User: What is the target, and where is the site?

Expert: It is U2 small nuclear ribonucleoprotein A', a spliceosome component. The site spans several strands and adjoining loops, mixing nonpolar, aromatic and positively charged side chains.

User: Here is the target sequence: MKLTVDLINDSITHINPLKDRELVLRNLKIPAIENLGGTKDLNDTIDFTNNDLRVLGNFPRLNRLKHLLLANNRISKIELGLGPVLPELETIVLTNNSIEELSDIEPLSSLNKLYHLVLLDNPVTKKEHYRLYVIYKLPTLRVLDYNKIKQKERDEAHTLFQSTDGQDNALAQSITDIKSATFEPGEGVPDS

And the starting 93-residue minibinder: GKSLVELIIEQVEENKALAGEGDPPPELYDVAIDFLEEPMIDDPDVTKIDLPFIGGYYAEQRREELGLTDEDIFQILSILVDAYEEVAAELAQ

A model of the two together, with the target as the first chain:
């Protein structure tokens, strides 16, 4: 069903055991995030579990929102510009979604307080260098897929993806270019 | 020494043994312990902020298998938070 202001107003809100104000929007067959201005920025957590979302985006400014539960959706795209509108976001759970490419997570780097990310049961987890690439691109992240990120892993990620001058090396650049690559005559120039 | 997760598991077991009418049913304490023993968690140091992750992730994966209602999941999270707070209070003494 469409995510309307009326649906938001009719939905369950409660204080969870962590004293967070939680809006429950699970199991509603919601196809798109929209109209979240109707929450009036009163929620610490929004639970979108078990819907039909395809895009993570289209948020108004929500200064209070810290946790997004998005398990069991069909999200394949994350929009740019999440950080400015979700300045306090600490947690994103994307278990069982459709994120396919490593470069698809890059928009999350605008989230300056992102602490927990779960991408279990997404195609992206099967990509070579998955964990170290996410660690490299998301410097605020401390927990990935329920495993605390250790300093050794962060050091390894920098060794693997960062050149000696502090910029992305050829491997990191090739991953970034995957979404923009096209196969047209005279255009497939290698990145080497 | 014991990890924070091990201390929390022991506290959940103790709280289960003391539970009576008005407390969660015994099987929800066991589910809460299963949350803390989930194999994909390889660092047993747990903080209060990590508990919604553990509860939410495990509950969604196991909801249909275990027949958990929204109230059951709320109570499991409460069991975990209560045990965490009791352990944290003991460590501060």
């Amino acid at each position: 069903m469409k995510l309307t202001v009326d649906l938001i107003n009719d939905s369950i809100t409660h204080i969870n055991p962590l004293k967070d104000r939680e809006l429950v929007l699970r199991n509603l067959k919601i196809p798109a995030i929209e109209n979240l201005g109707g929450t009036k920025d009163l929620n610490d957590t929004i639970d979108f579990t078990n819907n039909d979302l395809r895009v993570l985006g289209n948020f108004p400014r929500l200064n209070r929102l810290k946790h997004l539960l998005l398990a069991n959706n069909r999200i394949s795209k994350i929009e740019l510009g999440l950080g400015p509108v979700l300045p306090e976001l600490e947690t994103i759970v994307l278990t069982n979604n459709s994120i396919e490419e490593l470069s698809d997570i890059e928009p999350l780097s605008s989230l300056n307080k992102l602490y927990h990310l779960v991408l279990l049961d997404n195609p992206v987890t099967k990509k070579e260098h998955y964990r170290l690439y996410v660690i490299y691109k998301l410097p605020t992240l401390r927990v990935l897929d329920y495993n605390k990120i250790k300093q050794k892993e962060r050091d390894e990620a920098h060794t693997l993806f960062q050149s000696t001058d502090g910029q992305d090396n050829a491997l990191a650049q090739s991953i970034t270019d995957i979404k923009s690559a096209t196969f047209e005559p005279g255009e497939g120039v290698p990145d080497s | 020494g014991k990890s924070l997760v091990e201390l929390i598991i022991e506290q959940v077991e103790e709280n289960k043994a003391l539970a009576g009418e008005g407390d969660p049913p015994p099987e929800l304490y066991d589910v809460a312990i299963d949350f803390l023993e989930e194999p994909m968690i390889d660092d047993p140091d747990v903080t209060k902020i990590d508990l919604p992750f553990i509860g939410g992730y495990y509950a969604e994966q196991r909801r249909e298998e275990l027949g958990l209602t929204d109230e059951d999941i709320f109570q499991i999270l409460s069991i975990l938070v209560d045990a965490y707070e009791e352990v944290a209070a003991e460590l501060a003494q």

What kind of evidence is there?

Expert: No binder here has been made or tested; structures and binding effects alike are predictions.

User: The first trial puts isoleucine in place of the binder's Asp43 and phenylalanine in place of Leu77. What happens?

Expert: Loop residue Asp43 rests against target Lys148, and Leu77, in helix 4, against target Pro17. The pair is expected to reduce affinity. No reliable bound arrangement emerges, and either mutation could be responsible.

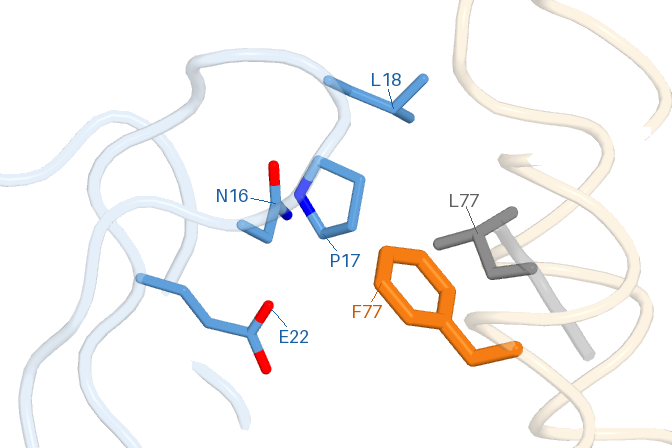
Phenylalanine in place of Leu77 near target Pro17 and Leu18, with the old side chain gray, the new orange and target residues blue. Here and below, any dashes link polar atoms that lie close in one sampled model; the description keeps to bonds found in a majority of the models.

User: What about histidine in place of Arg63?

Expert: Arg63, in helix 3, sits near the similarly charged target Arg26. The calculation disfavors the mutation. Docking becomes uncertain, which removing a repulsion does not explain.

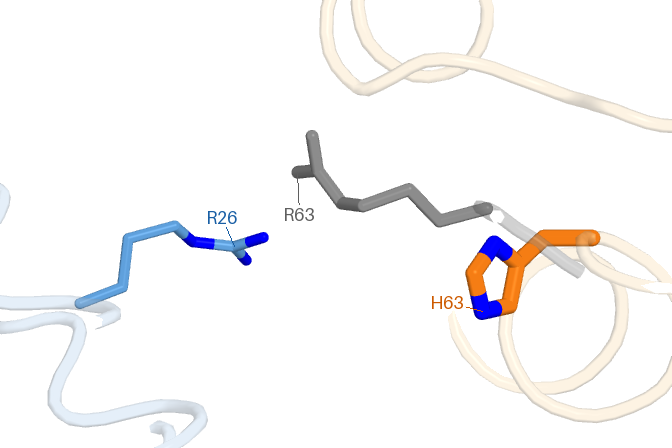
Histidine in place of Arg63, with target Arg26.

User: And histidine in place of Pro52, with glutamate in place of Ala88?

Expert: Pro52, in helix 3, touches target Leu18; Ala88 has no lasting contact. This pair is expected to enhance affinity greatly and becomes the best design so far. His52 reaches both target Pro17 and Leu18, while binder Phe53 trades target His116, Val118 and Tyr146 for His67. Glu88 makes no stable contact. Replacing proline may relax the helix and improve its fit, though neither mutation is isolated.

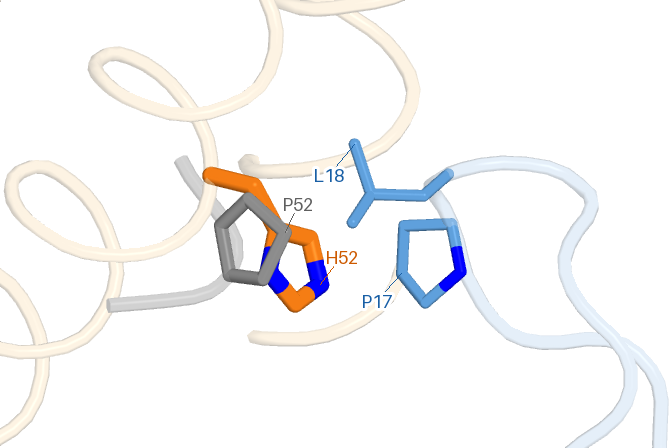
Histidine in place of Pro52, with target Pro17 and Leu18.

User: Valine in place of Tyr57 and isoleucine in place of Val81?

Expert: Tyr57, in helix 3, meets target Tyr146; Val81, in helix 4, meets target Leu18. The calculation strongly disfavors them. Both contacts survive and Ile81 adds target Pro17, but binder Ile49 loses target Leu18 and His67, and the salt bridge from binder Asp82 to target Lys19 breaks. The new shapes may unsettle neighboring contacts.

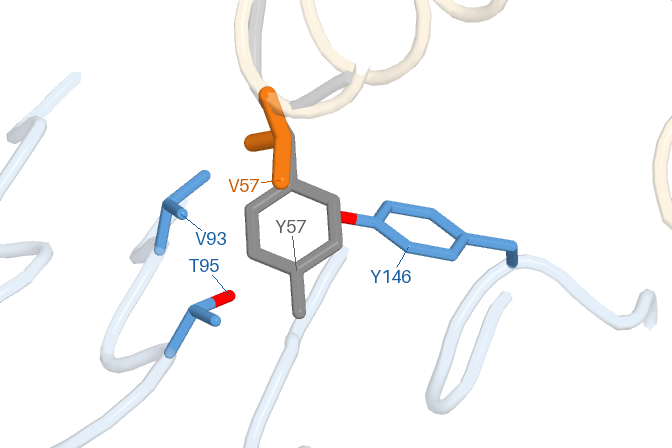
Valine in place of Tyr57 near target Val93, Thr95 and Tyr146, with the old binder overlaid on the new pose.

User: How about aspartate in place of both Pro25 and Glu38?

Expert: Neither loop residue Pro25 nor Glu38, in helix 2, holds the target. Affinity is expected to rise, and both mutations are kept. The aspartates make no lasting contact either, but binder Asp42 pairs with target Lys150 and binder Tyr57 gains target Leu120, suggesting an indirect effect.

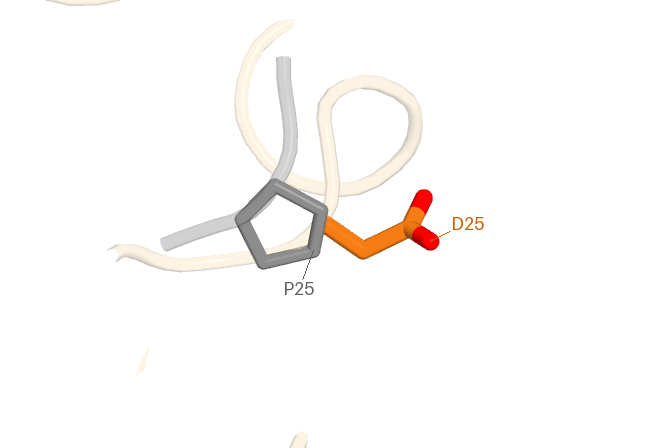
Aspartate in place of Pro25, with no target residue close enough to draw.

User: Valine in place of Pro39?

Expert: This helix 2 proline has no stable target partner. The mutation is favored by the calculation and joins the best design so far. Val39 has no partner either, and binder Asp42's salt bridge disappears, so contacts do not explain the gain. Restoring a backbone amide hydrogen might steady the helix.

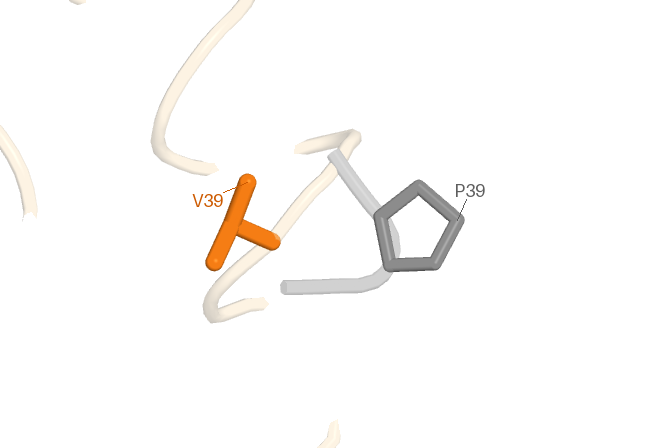
Valine in place of Pro39, with no target residue within drawing range.

User: What do valine in place of Thr47 and alanine in place of Leu77 do?

Expert: Loop residue Thr47 hydrogen-bonds to target Tyr115, and Leu77 lies against target Pro17. Together the mutations are expected to reduce affinity sharply. Both contacts vanish, the binder shifts, and its Asp45 and Asp50 lose hydrogen bonds to target Lys148 and Tyr115, respectively. Giving up two attachment points at once may let it slide.

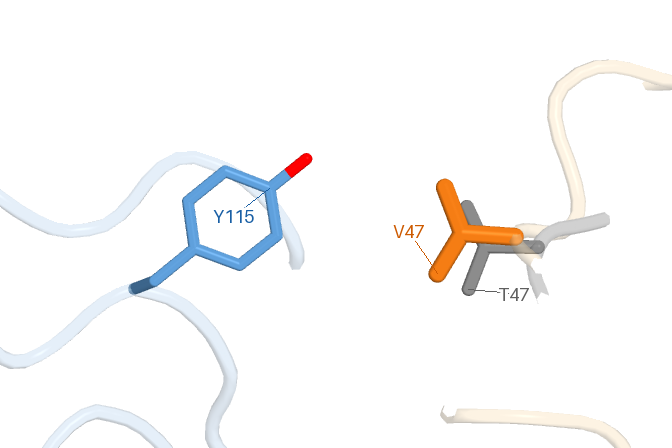
Valine in place of Thr47 near target Tyr115, with the old binder overlaid on the new pose.

User: Histidine in place of Tyr57?

Expert: Tyr57 now touches target Leu120 and Tyr146. Predicted affinity hardly changes, so tyrosine stays. His57 retains only target Tyr146, suggesting that the Leu120 contact is dispensable.

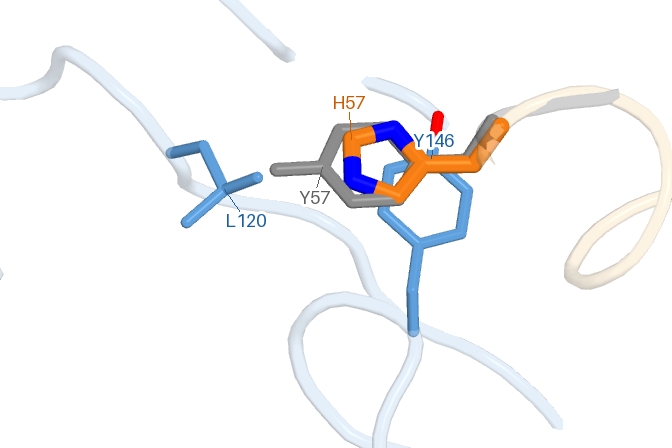
Histidine in place of Tyr57, with target Leu120 and Tyr146.

User: Glutamate in place of Asp50, plus phenylalanine in place of His52?

Expert: Asp50, in helix 3, hydrogen-bonds to target Tyr115 and forms a salt bridge with target Lys148. His52 covers target Pro17 and Leu18. The combination is heavily disfavored by the calculation. Phe52 keeps both partners, but Glu50 merely leans on target Lys148, and binder Val81 loses target Leu18. Glutamate may be too long for aspartate's polar bonds, though phenylalanine could also contribute.

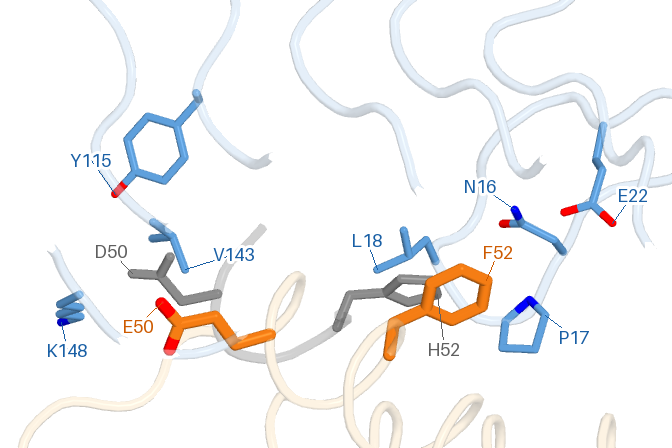
Glutamate in place of Asp50 and phenylalanine in place of His52, with target Pro17, Leu18, Tyr115 and Lys148.

User: What about isoleucine in place of Thr47, with histidine in place of Tyr57?

Expert: Thr47 bonds to target Tyr115, while Tyr57 meets target Leu120 and Tyr146. The calculation has no clear preference, so neither is adopted. His57 again holds just target Tyr146, and Ile47 rests on target Tyr115. Nonpolar contact can apparently substitute for that hydrogen bond.

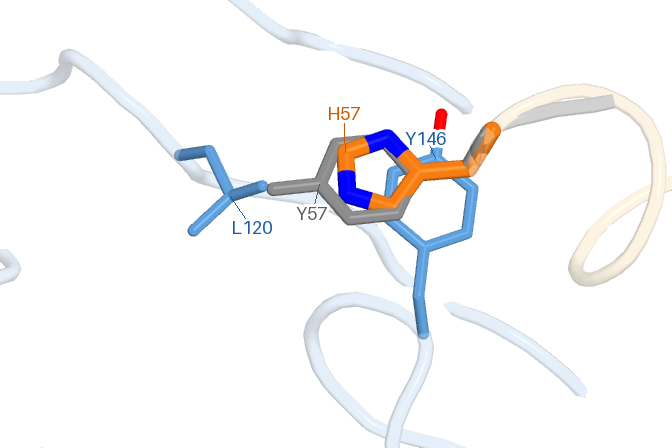
Histidine in place of Tyr57, beside target Leu120 and Tyr146.

User: Tryptophan in place of Val46 and phenylalanine in place of Ile54?

Expert: Loop residue Val46 grazes target Lys148; Ile54, in helix 3, sits against target Val143 and Tyr146. A large drop in affinity is expected. The replacements keep those contacts, but binder Ile49 leaves target Leu18 and binder Asp50 fits less closely against target Lys148. Extra bulk may push these neighbors away.

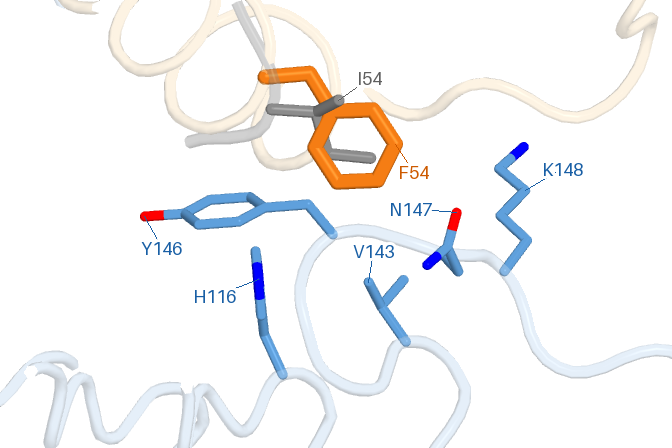
Phenylalanine in place of Ile54, with target Val143, Tyr146 and Lys148.

User: Methionine in place of Glu85?

Expert: Glu85, in helix 4, forms a salt bridge with target Lys19. Affinity is expected to stay about level, and glutamate remains. Met85 lies along the lysine, perhaps compensating through nonpolar contact.

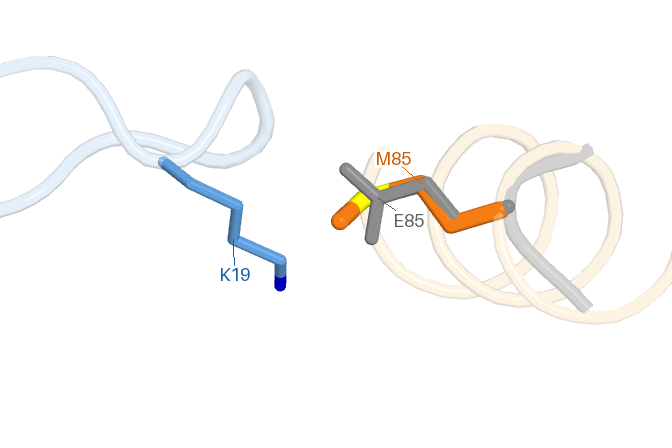
Methionine in place of Glu85, with target Lys19.

User: Glutamate in place of Asp43 and aspartate in place of Phe74?

Expert: Asp43 pairs with target Lys148; Phe74, in helix 4, covers target Asn16 and Pro17. The calculation is essentially indifferent, leaving the best design so far unchanged. Glu43 pairs with target Lys150 instead, binder Asp45 takes up the bridge to target Lys148, and Asp74 still touches target Pro17. The loop's acids seem able to exchange partners.

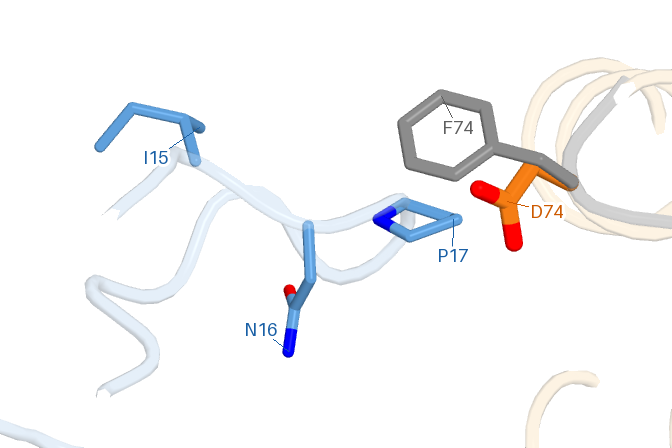
Aspartate in place of Phe74, with target Ile15, Asn16 and Pro17.

User: Leucine in place of Asp50 and glutamine in place of Asp82?

Expert: Asp50 engages target Tyr115 and Lys148, and Asp82, in helix 4, pairs with target Lys19. These mutations are expected to reduce affinity greatly. The binder moves, Leu50 settles on target His116 and Val143, and Gln82 finds no lasting partner. Removing both charges probably loosens its hold on the lysines.

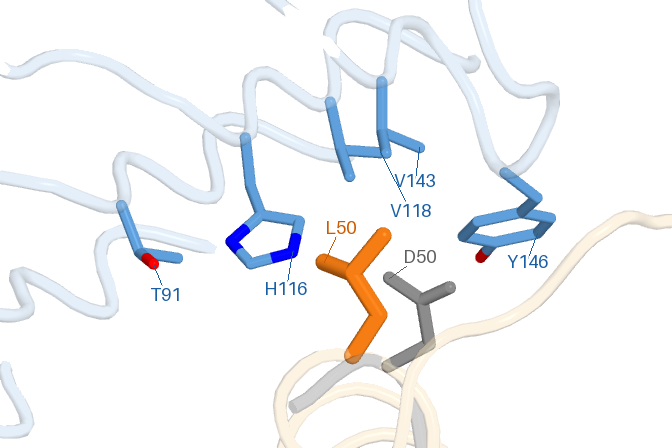
Leucine in place of Asp50 near target His116 and Val143, with the old binder overlaid on the new pose.

User: Isoleucine in place of Phe53, with valine in place of Asp82?

Expert: Phe53, in helix 3, lies across target His67, Leu69 and Thr91, and Asp82 pairs with target Lys19. The pair is strongly disfavored by the calculation. Ile53 touches target His116 and Tyr146 instead, and target Lys19 loses its bridges to both binder positions 82 and 85. The missing ring, the missing charge or both may be responsible.

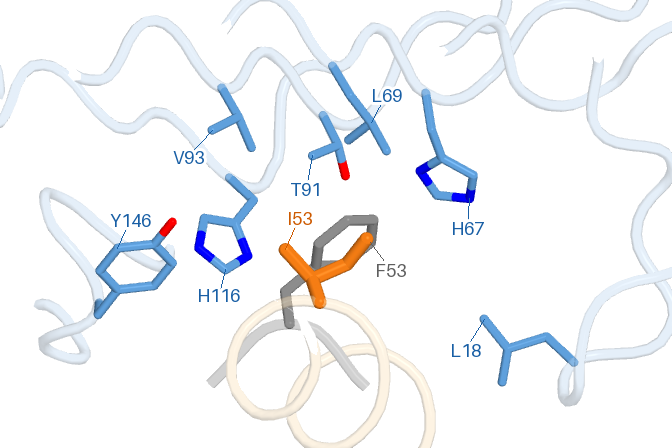
Isoleucine in place of Phe53, with target His67, Leu69, Thr91, His116 and Tyr146.

User: Methionine in place of Tyr57 and serine in place of Asp82?

Expert: Tyr57 contacts target Leu120 and Tyr146; Asp82 pairs with target Lys19. Affinity is expected to fall. Met57 keeps only target Tyr146, and Ser82 just brushes the lysine. Since histidine at 57 gives up the same contact harmlessly, the lost salt bridge is a plausible cause.

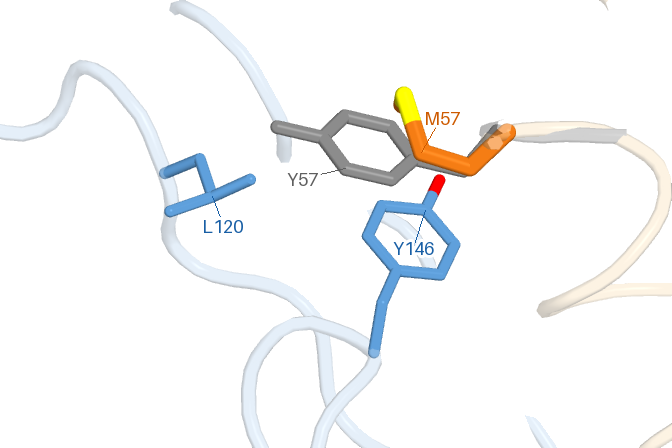
Methionine in place of Tyr57, with target Leu120 and Tyr146.

User: Which design is best overall?

Expert: The one carrying Asp25, Asp38, Val39, His52 and Glu88. It has a confidently modelled interface and is strongly favored over the start.

Its sequence is: GKSLVELIIEQVEENKALAGEGDPDPELYDVAIDFLEDVMIDDPDVTKIDLHFIGGYYAEQRREELGLTDEDIFQILSILVDAYEEVEAELAQ

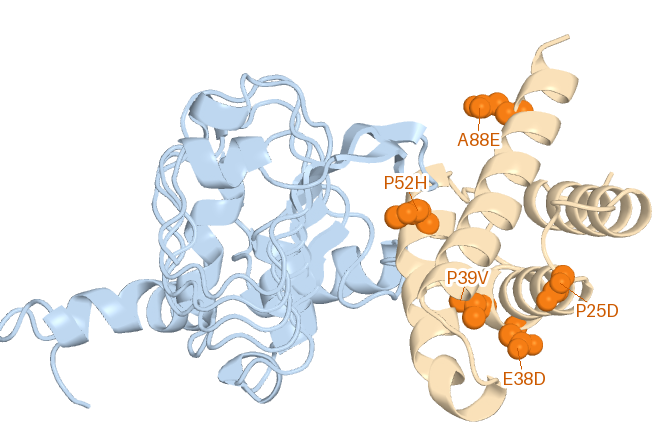
The final complex, with the target pale blue, the binder pale orange and side chains differing from the start as orange spheres.

User: What does this target want from a binder?

Expert: The predictions favor a nonpolar and aromatic center flanked by acids. Binder Ile49, His52, Leu77 and Val81 surround the target's Pro17 and Leu18 loop. Binder Phe53 covers target His67, Leu69 and Thr91, while binder Ile54 and a ring at 57, tyrosine or histidine, meet target Tyr146. On the flanks, the predictions favor binder Asp50 for target Tyr115 and Lys148, supported by the acidic binder loop at 43 and 45, and binder Asp82 for target Lys19. Binder positions 47, 74 and 85 appear more tolerant.

The calculations argue against proline at binder position 39 and histidine at 63. They also suggest avoiding proline at 52, large rings at 46 and 54, and replacement of Asp50, Phe53, Leu77 or Asp82, although that evidence comes only from paired mutations.